Q: What surface of the target, a lipoprotein, does this nanobody cover?

The target sequence: MSTSRRATGAAALLVMVTGVAGCGSSQLFHDSTTAASYQGGRVSVDQVDQAVQGIKTAFGANAATFDAKTAITYLLFADEFQRVAGENGGAVSAAQARGEFAQRKVSNPSTAAVTALRSNIALGNIGRNPQGVAEINKLLQQQSVQVNPRFGTWSKSNGVIATNEPWILSAKKS

The starting nanobody: QVQLVETGGGLVQPGGSLRLSCTASGFIKNTIFMTWYRQAPGKQRELVAVINVLNNETNYTDSVRGRFTISRDNTKNMVYLQMNSLKPEDTAVYYCNVGDPDSWGQGTQVTVSS

The two are predicted to dock like this:
Amino acid sequence: MSTSRRATGAAALLVMVTGVAGCGSSQLFHDSTTAASYQGGRVSVDQVDQAVQGIKTAFGANAATFDAKTAITYLLFADEFQRVAGENGGAVSAAQARGEFAQRKVSNPSTAAVTALRSNIALGNIGRNPQGVAEINKLLQQQSVQVNPRFGTWSKSNGVIATNEPWILSAKKS
Amino acid sequence: QVQLVETGGGLVQPGGSLRLSCTASGFIKNTIFMTWYRQAPGKQRELVAVINVLNNETNYTDSVRGRFTISRDNTKNMVYLQMNSLKPEDTAVYYCNVGDPDSWGQGTQVTVSS
């Protein structure tokens, strides 16, 4: 829940303040500036956009698969990825990530882009180590993530953001 | 509960190729990594290849880099290992893991011998 409520104080009534009838997934997401959240943190739509833009600018075709769902995961779990990488000899500093951007002639990357690149490198480092691989998979399988419907829905069984099927968006909470 | 079945092993001459498959049934809880491991007699199980399912990036232990390729079927819970230019030191039982470190199949034997 974001600072958007600081100006109104009517957030609880807003499910009905906007006059919305029904309790679809769009009404559970009362802050359109949030991309995703869980118990350990949240990520804004602006951070996702900055990360995707920064990574694609610096890496071009090598970032072809880096989309908003990937960015959300990289940003939302960034601290956990660094912790696991550090336990397995591969934590990644902001200075290291900024160095990679500088080598590609991007001298002032956004904080979100730096964080996303740190996560990407950390996951690569973790992927060399069975204990780290197992820890990351287990960690994500335990999370319940609230995802802005424009990006998809958290699949707890697979621990990823899945693309919404039309029937998922139309299904109510019952 | 996931059940893993590795297939595709066999006896092959040095320089030969094999393609391993991991068929998963049941509900798979996985997040970022799908993996292949191998275990030679008297040795510990070692990581061979890993794929990051978020971005499809792969990583390999040094002894197989350039010879083995891990891949997955995005529409199914299947993972593959293409093994080319096989050497006697690749002889092992190969296991997949699809995100649950406590779930293992029986593995598939790969034997590289003249």

A: It covers a mostly helical patch, with nonpolar F81, L123, I126, V133, I136 and L140 beside polar T73, Y74, N120, N137 and Q141, and a loop around S157 at the edge. Numbering is sequential along each chain, without an antibody scheme. Every structure and binding effect here comes from computation, and none is measured. Each variant is compared with the template, the best design so far.

Q: What does I28T do in the nanobody's CDR1?

A: Predicted binding is essentially unchanged, so the template stays. I28 only grazes the target's S157 and N158, while the smaller, polar threonine rests against A162. One peripheral contact seems to replace another.

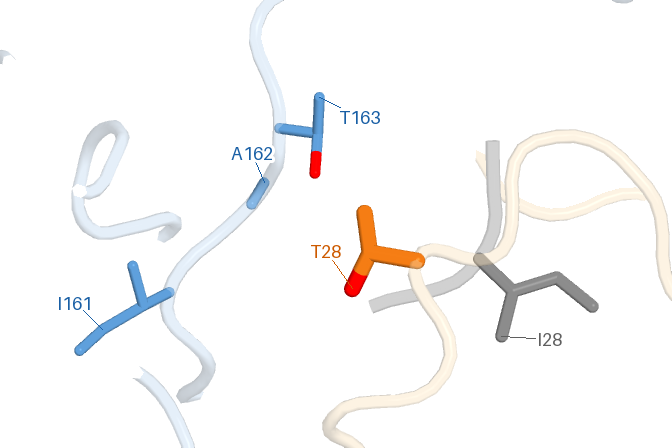
I28T near target I161, A162 and T163, with the old binder overlaid on the new pose; old side chains are gray, new ones orange and target residues blue. Throughout, dashed lines are the polar contacts of just the one model drawn; the text follows the consensus of the predictions, so the two can differ.

Q: How about N30D in CDR1, with L54I and N55H in CDR2?

A: The variant is inferior by the score and has no reliable pose. In the template, N30 skims target N158, L54 lies against T73, and N55 hydrogen-bonds to Y74 and N120. Histidine may not reproduce that amide's bonding geometry, but the added charge or the altered branching could also be responsible.

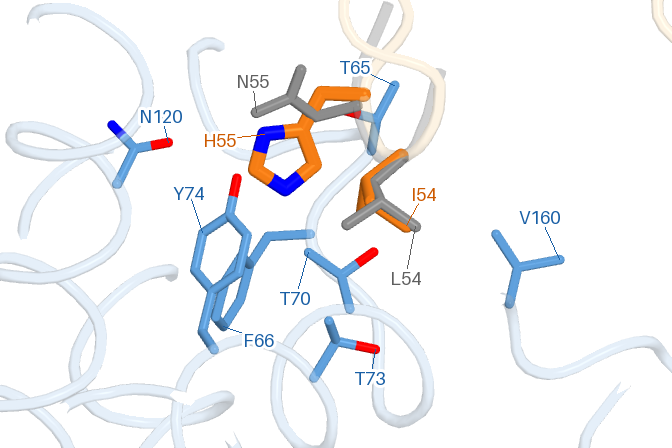
L54I and N55H, overlaid on the template pose, near target T73, Y74 and N120.

Q: And F27Y, N30Q and F33I, all in CDR1?

A: Predicted binding is reduced, and the placement becomes uncertain. F27 and N30 have only glancing contacts, whereas F33 nestles against target L123, I126, G127, V133 and I136. Isoleucine probably covers less of that nonpolar surface, though its effect is not isolated.

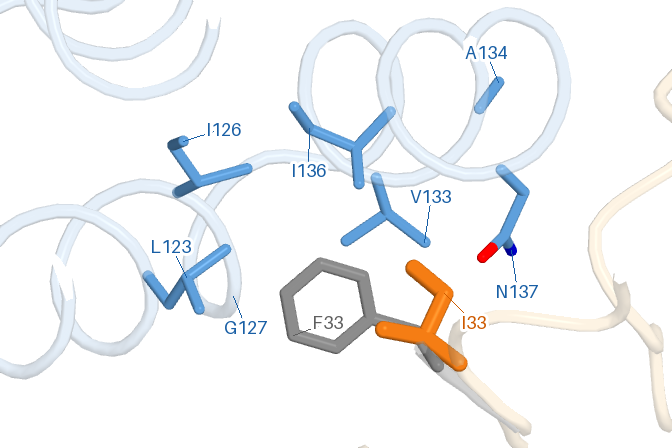
F33I, overlaid on the template pose, among target L123, I126, V133 and I136.

Q: What happens with V50Y in CDR2?

A: This variant is inferior by the score. V50 sits against target G127, where the absence of a side chain lets the binder approach the helix closely. A tyrosine ring may be too large there, although no dependable pose emerges to confirm it.

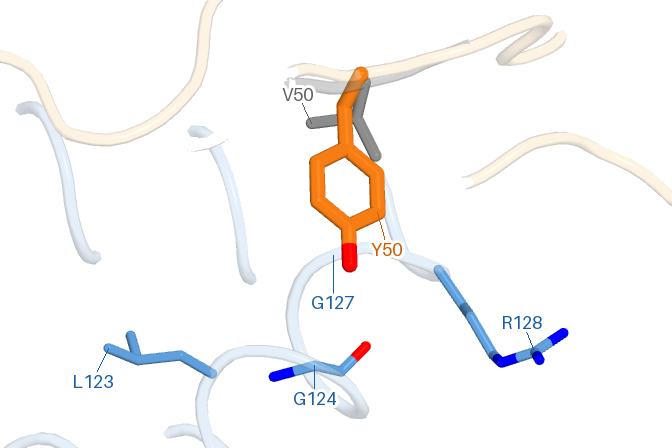
V50Y, overlaid on the template pose, beside target G124, G127 and R128.

Q: What about L54Y, also in CDR2?

A: Predicted binding is improved, and this becomes the template. Leucine contacts target T73 alone. Tyrosine lies against T70, T73 and Y74, hydrogen-bonds to T73, and makes a backbone hydrogen bond with T65. The binder's N52 also gains a hydrogen bond to Y74. A broad ring with a hydroxyl plausibly suits this partly polar surface.

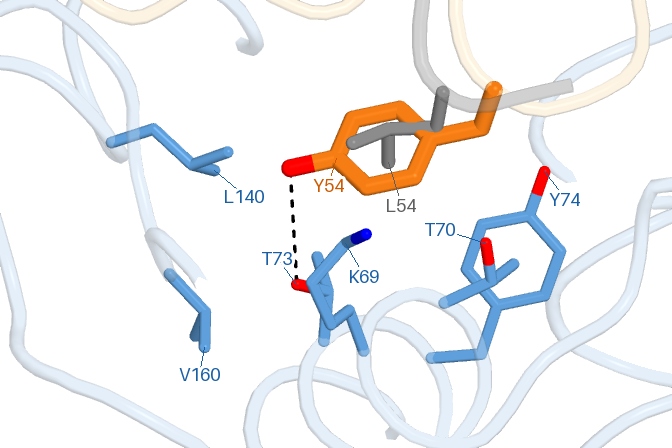
L54Y beside target T70, T73 and Y74.

Q: How do I32Y and F33Y fare together with Y54L?

A: The variant is far inferior by the score, with no trustworthy pose. The template's I32 fits against target F81, L123, I136 and L140, next to the patch under F33. Two tyrosines would bring bulk and hydroxyls into nonpolar surroundings. The Y54 ring goes too, so the cost cannot be divided up.

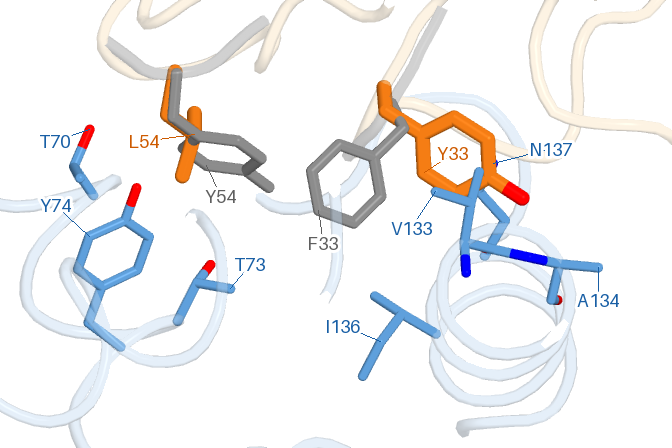
Y54L and F33Y, overlaid on the template pose, near target T73, Y74, V133 and I136.

Q: What of F27L, N52V and D100T, one in each CDR?

A: Predicted binding is greatly reduced, and the pose is uncertain. F27 has no consistent target contact, and D100 merely brushes Q141. N52 hydrogen-bonds to target Y74, which a valine side chain cannot do. That is one candidate cause, and disturbed loop shapes are another.

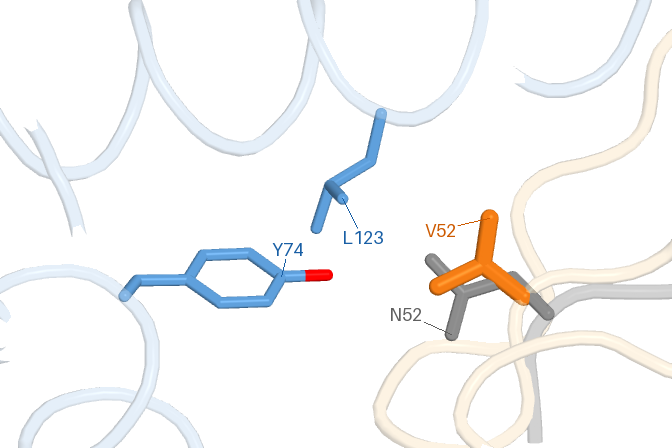
N52V near target Y74 and L123.

Q: What does I28T do on the template carrying Y54?

A: Here it is inferior by the score, and the binder cannot be placed reliably. I28 only skims target N158, so the contacts do not explain the drop. Since the same mutation is neutral in the starting design, its effect may depend on the background.

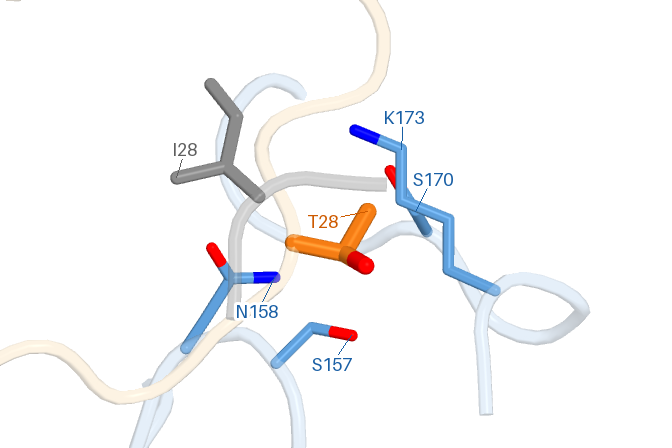
I28T, overlaid on the template pose, near target S157 and N158.

Q: And K29L, I32L and F33V together?

A: Predicted binding is sharply reduced, with no settled pose. K29 normally leans on target Q141, while I32 and F33 cover the nonpolar patch around L123 and I136. Leucine branches differently from isoleucine, and valine is much smaller than phenylalanine. Hydrophobicity alone may therefore be insufficient, though the K29 mutation could contribute.

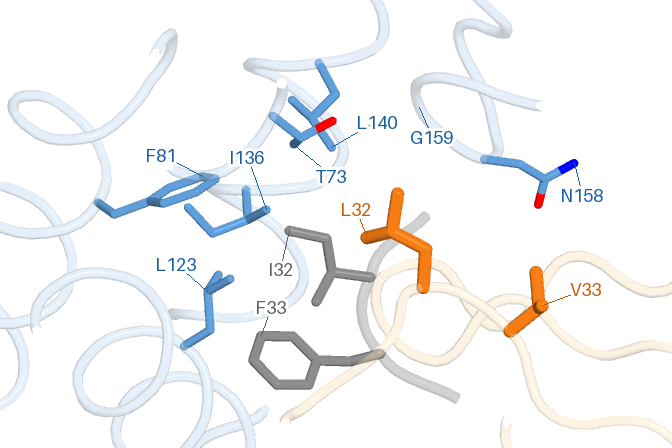
I32L and F33V near target F81, L123, I136 and L140.

Q: What about F33D alone?

A: It is far inferior by the score and yields no reliable pose. Aspartate removes the ring from target L123, I126, V133 and I136 and offers them a negative charge. Lost packing and the cost of burying a carboxylate are the likely reasons.

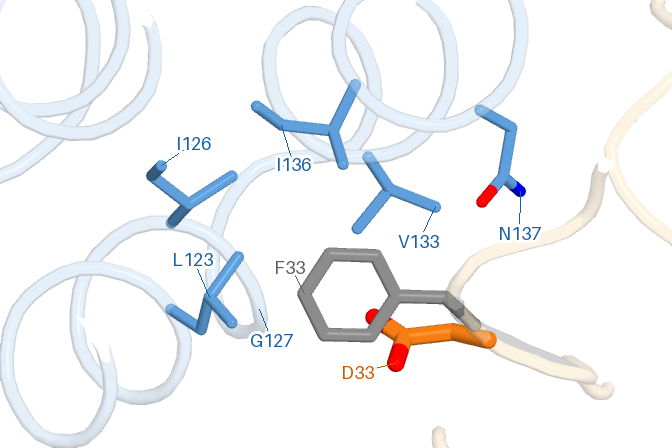
F33D, overlaid on the template pose, among target L123, I126, V133 and I136.

Q: How does T35N in CDR1 compare?

A: Predicted binding is reduced. Both threonine and asparagine make only faint contact with target V133, so the local contacts explain little. Elsewhere, the backbone hydrogen bond between binder Y54 and target T65 disappears, perhaps reflecting a small shift in the binder's seating.

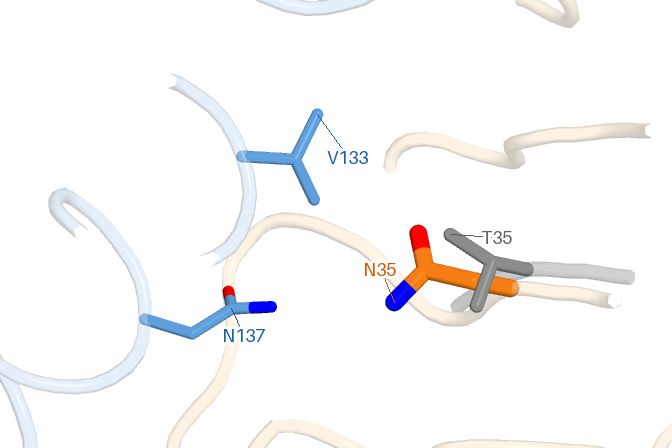
T35N near target V133 and N137.

Q: What does N56V do in CDR2?

A: The variant is far inferior by the score, and its placement is unresolved. N56 scarcely reaches target T65, so contacts do not account for a loss this large. Asparagine tolerates turn conformations that valine disfavors, and it may help shape the loop bearing Y54 and N55.

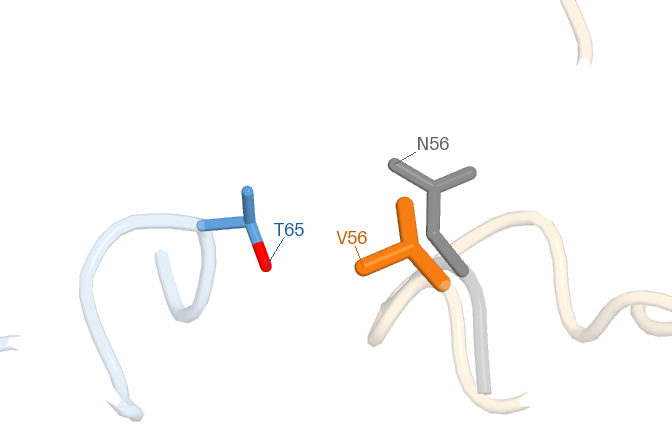
N56V near target T65.

Q: And I28L, I32F and F33L?

A: Predicted binding is greatly reduced, without a dependable pose. I28 is at the fringe, by target N158. The other mutations effectively move the aromatic ring from position 33 to 32, which may crowd target F81 and L140 while leaving the area around V133 underfilled. None of the three is tested alone.

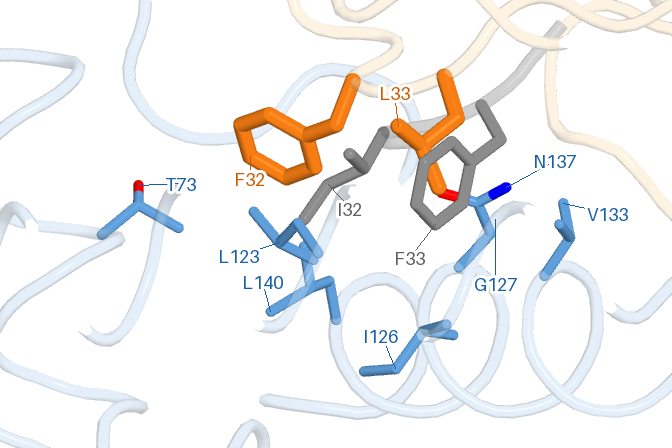
I32F and F33L near target L123, I126, V133 and L140.

Q: What happens with T31Y in CDR1?

A: It is superior by the score and becomes the template, keeping Y54. T31 hydrogen-bonds to target N137, whereas tyrosine rests against that residue. Its broad ring may offer better surface contact than the small threonine. The Y54 backbone bond to T65 is lost here as well, so that bond seems dispensable.

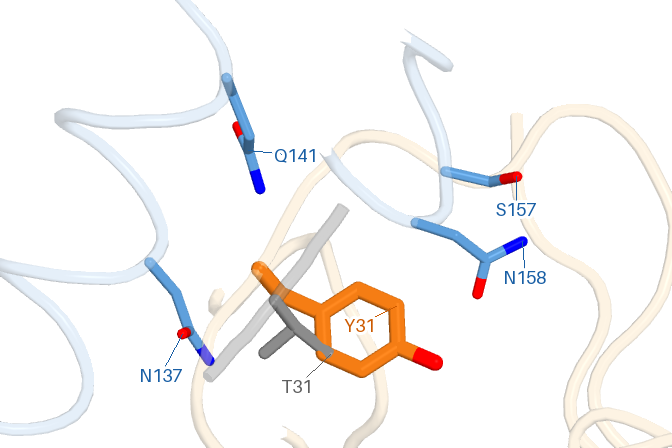
T31Y near target N137, Q141 and N158.

Q: What about I28T, N30P and Y54L together?

A: Predicted binding is improved, and the variant becomes the template. Position 28 stays peripheral, grazing target K156 instead of S157. P30 keeps the contacts N30 has with L140 and W154 and adds Q141. Its nonpolar ring may suit them while stiffening CDR1. L54 gives up the tyrosine's T70 contact and T73 hydrogen bond, but still meets T73 and Y74 and now reaches V160. No single mutation can take the credit.

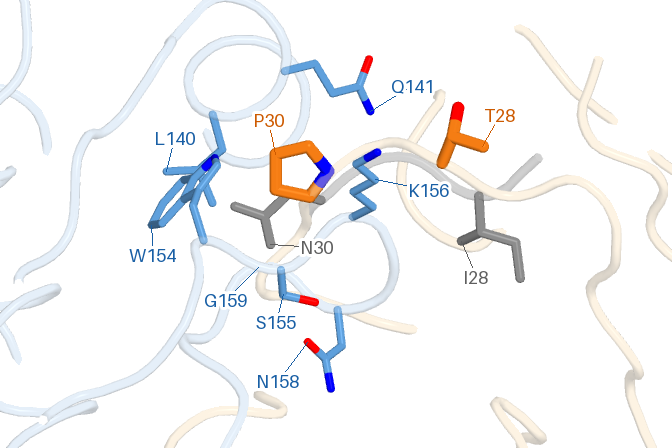
N30P and I28T near target L140, Q141, W154 and K156.

Q: Which design is best overall?

A: That last template is far superior to the start by the score, and its predicted interface is confident. It carries I28T, N30P and T31Y, with position 54 back to leucine.

Its sequence: QVQLVETGGGLVQPGGSLRLSCTASGFTKPYIFMTWYRQAPGKQRELVAVINVLNNETNYTDSVRGRFTISRDNTKNMVYLQMNSLKPEDTAVYYCNVGDPDSWGQGTQVTVSS

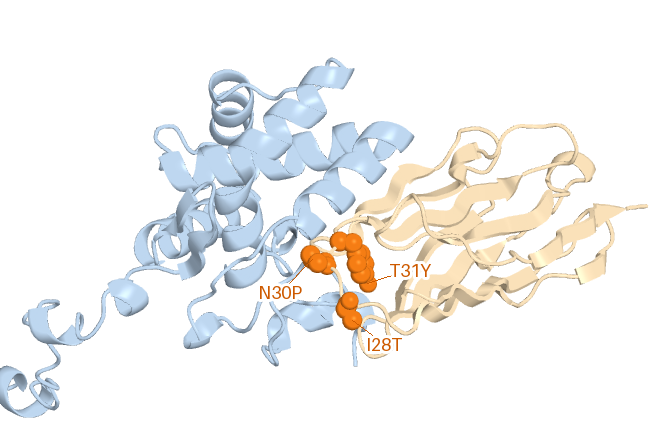
The final complex, with the target pale blue, the binder pale orange and side chains that differ from the start as orange spheres.

Q: So what does this target want from a binder?

A: The predictions favor a nonpolar center, with binder I32 against target F81, L123, I136 and L140, and F33 against L123, I126, G127, V133 and I136. Both also make backbone hydrogen bonds with N137. Every variant altering F33 fares worse, though only F33D is isolated and I32 never changes alone.

Around that center, they favor tyrosine at binder position 31, which ends up against target N158, and accept proline at 30 in combination. Position 54 can take leucine or tyrosine beside target T73 and Y74, with tyrosine ahead in the only direct comparison. The best design also retains N52, the N55 hydrogen bonds to target Y74 and N120, and a backbone bond between G99 and target Q141.

The predictions argue against charge at binder position 33, a bulky ring at 50, asparagine at 35 and valine at 56. As N56 and I28 suggest, even a residue that hardly meets the target may not be free to change.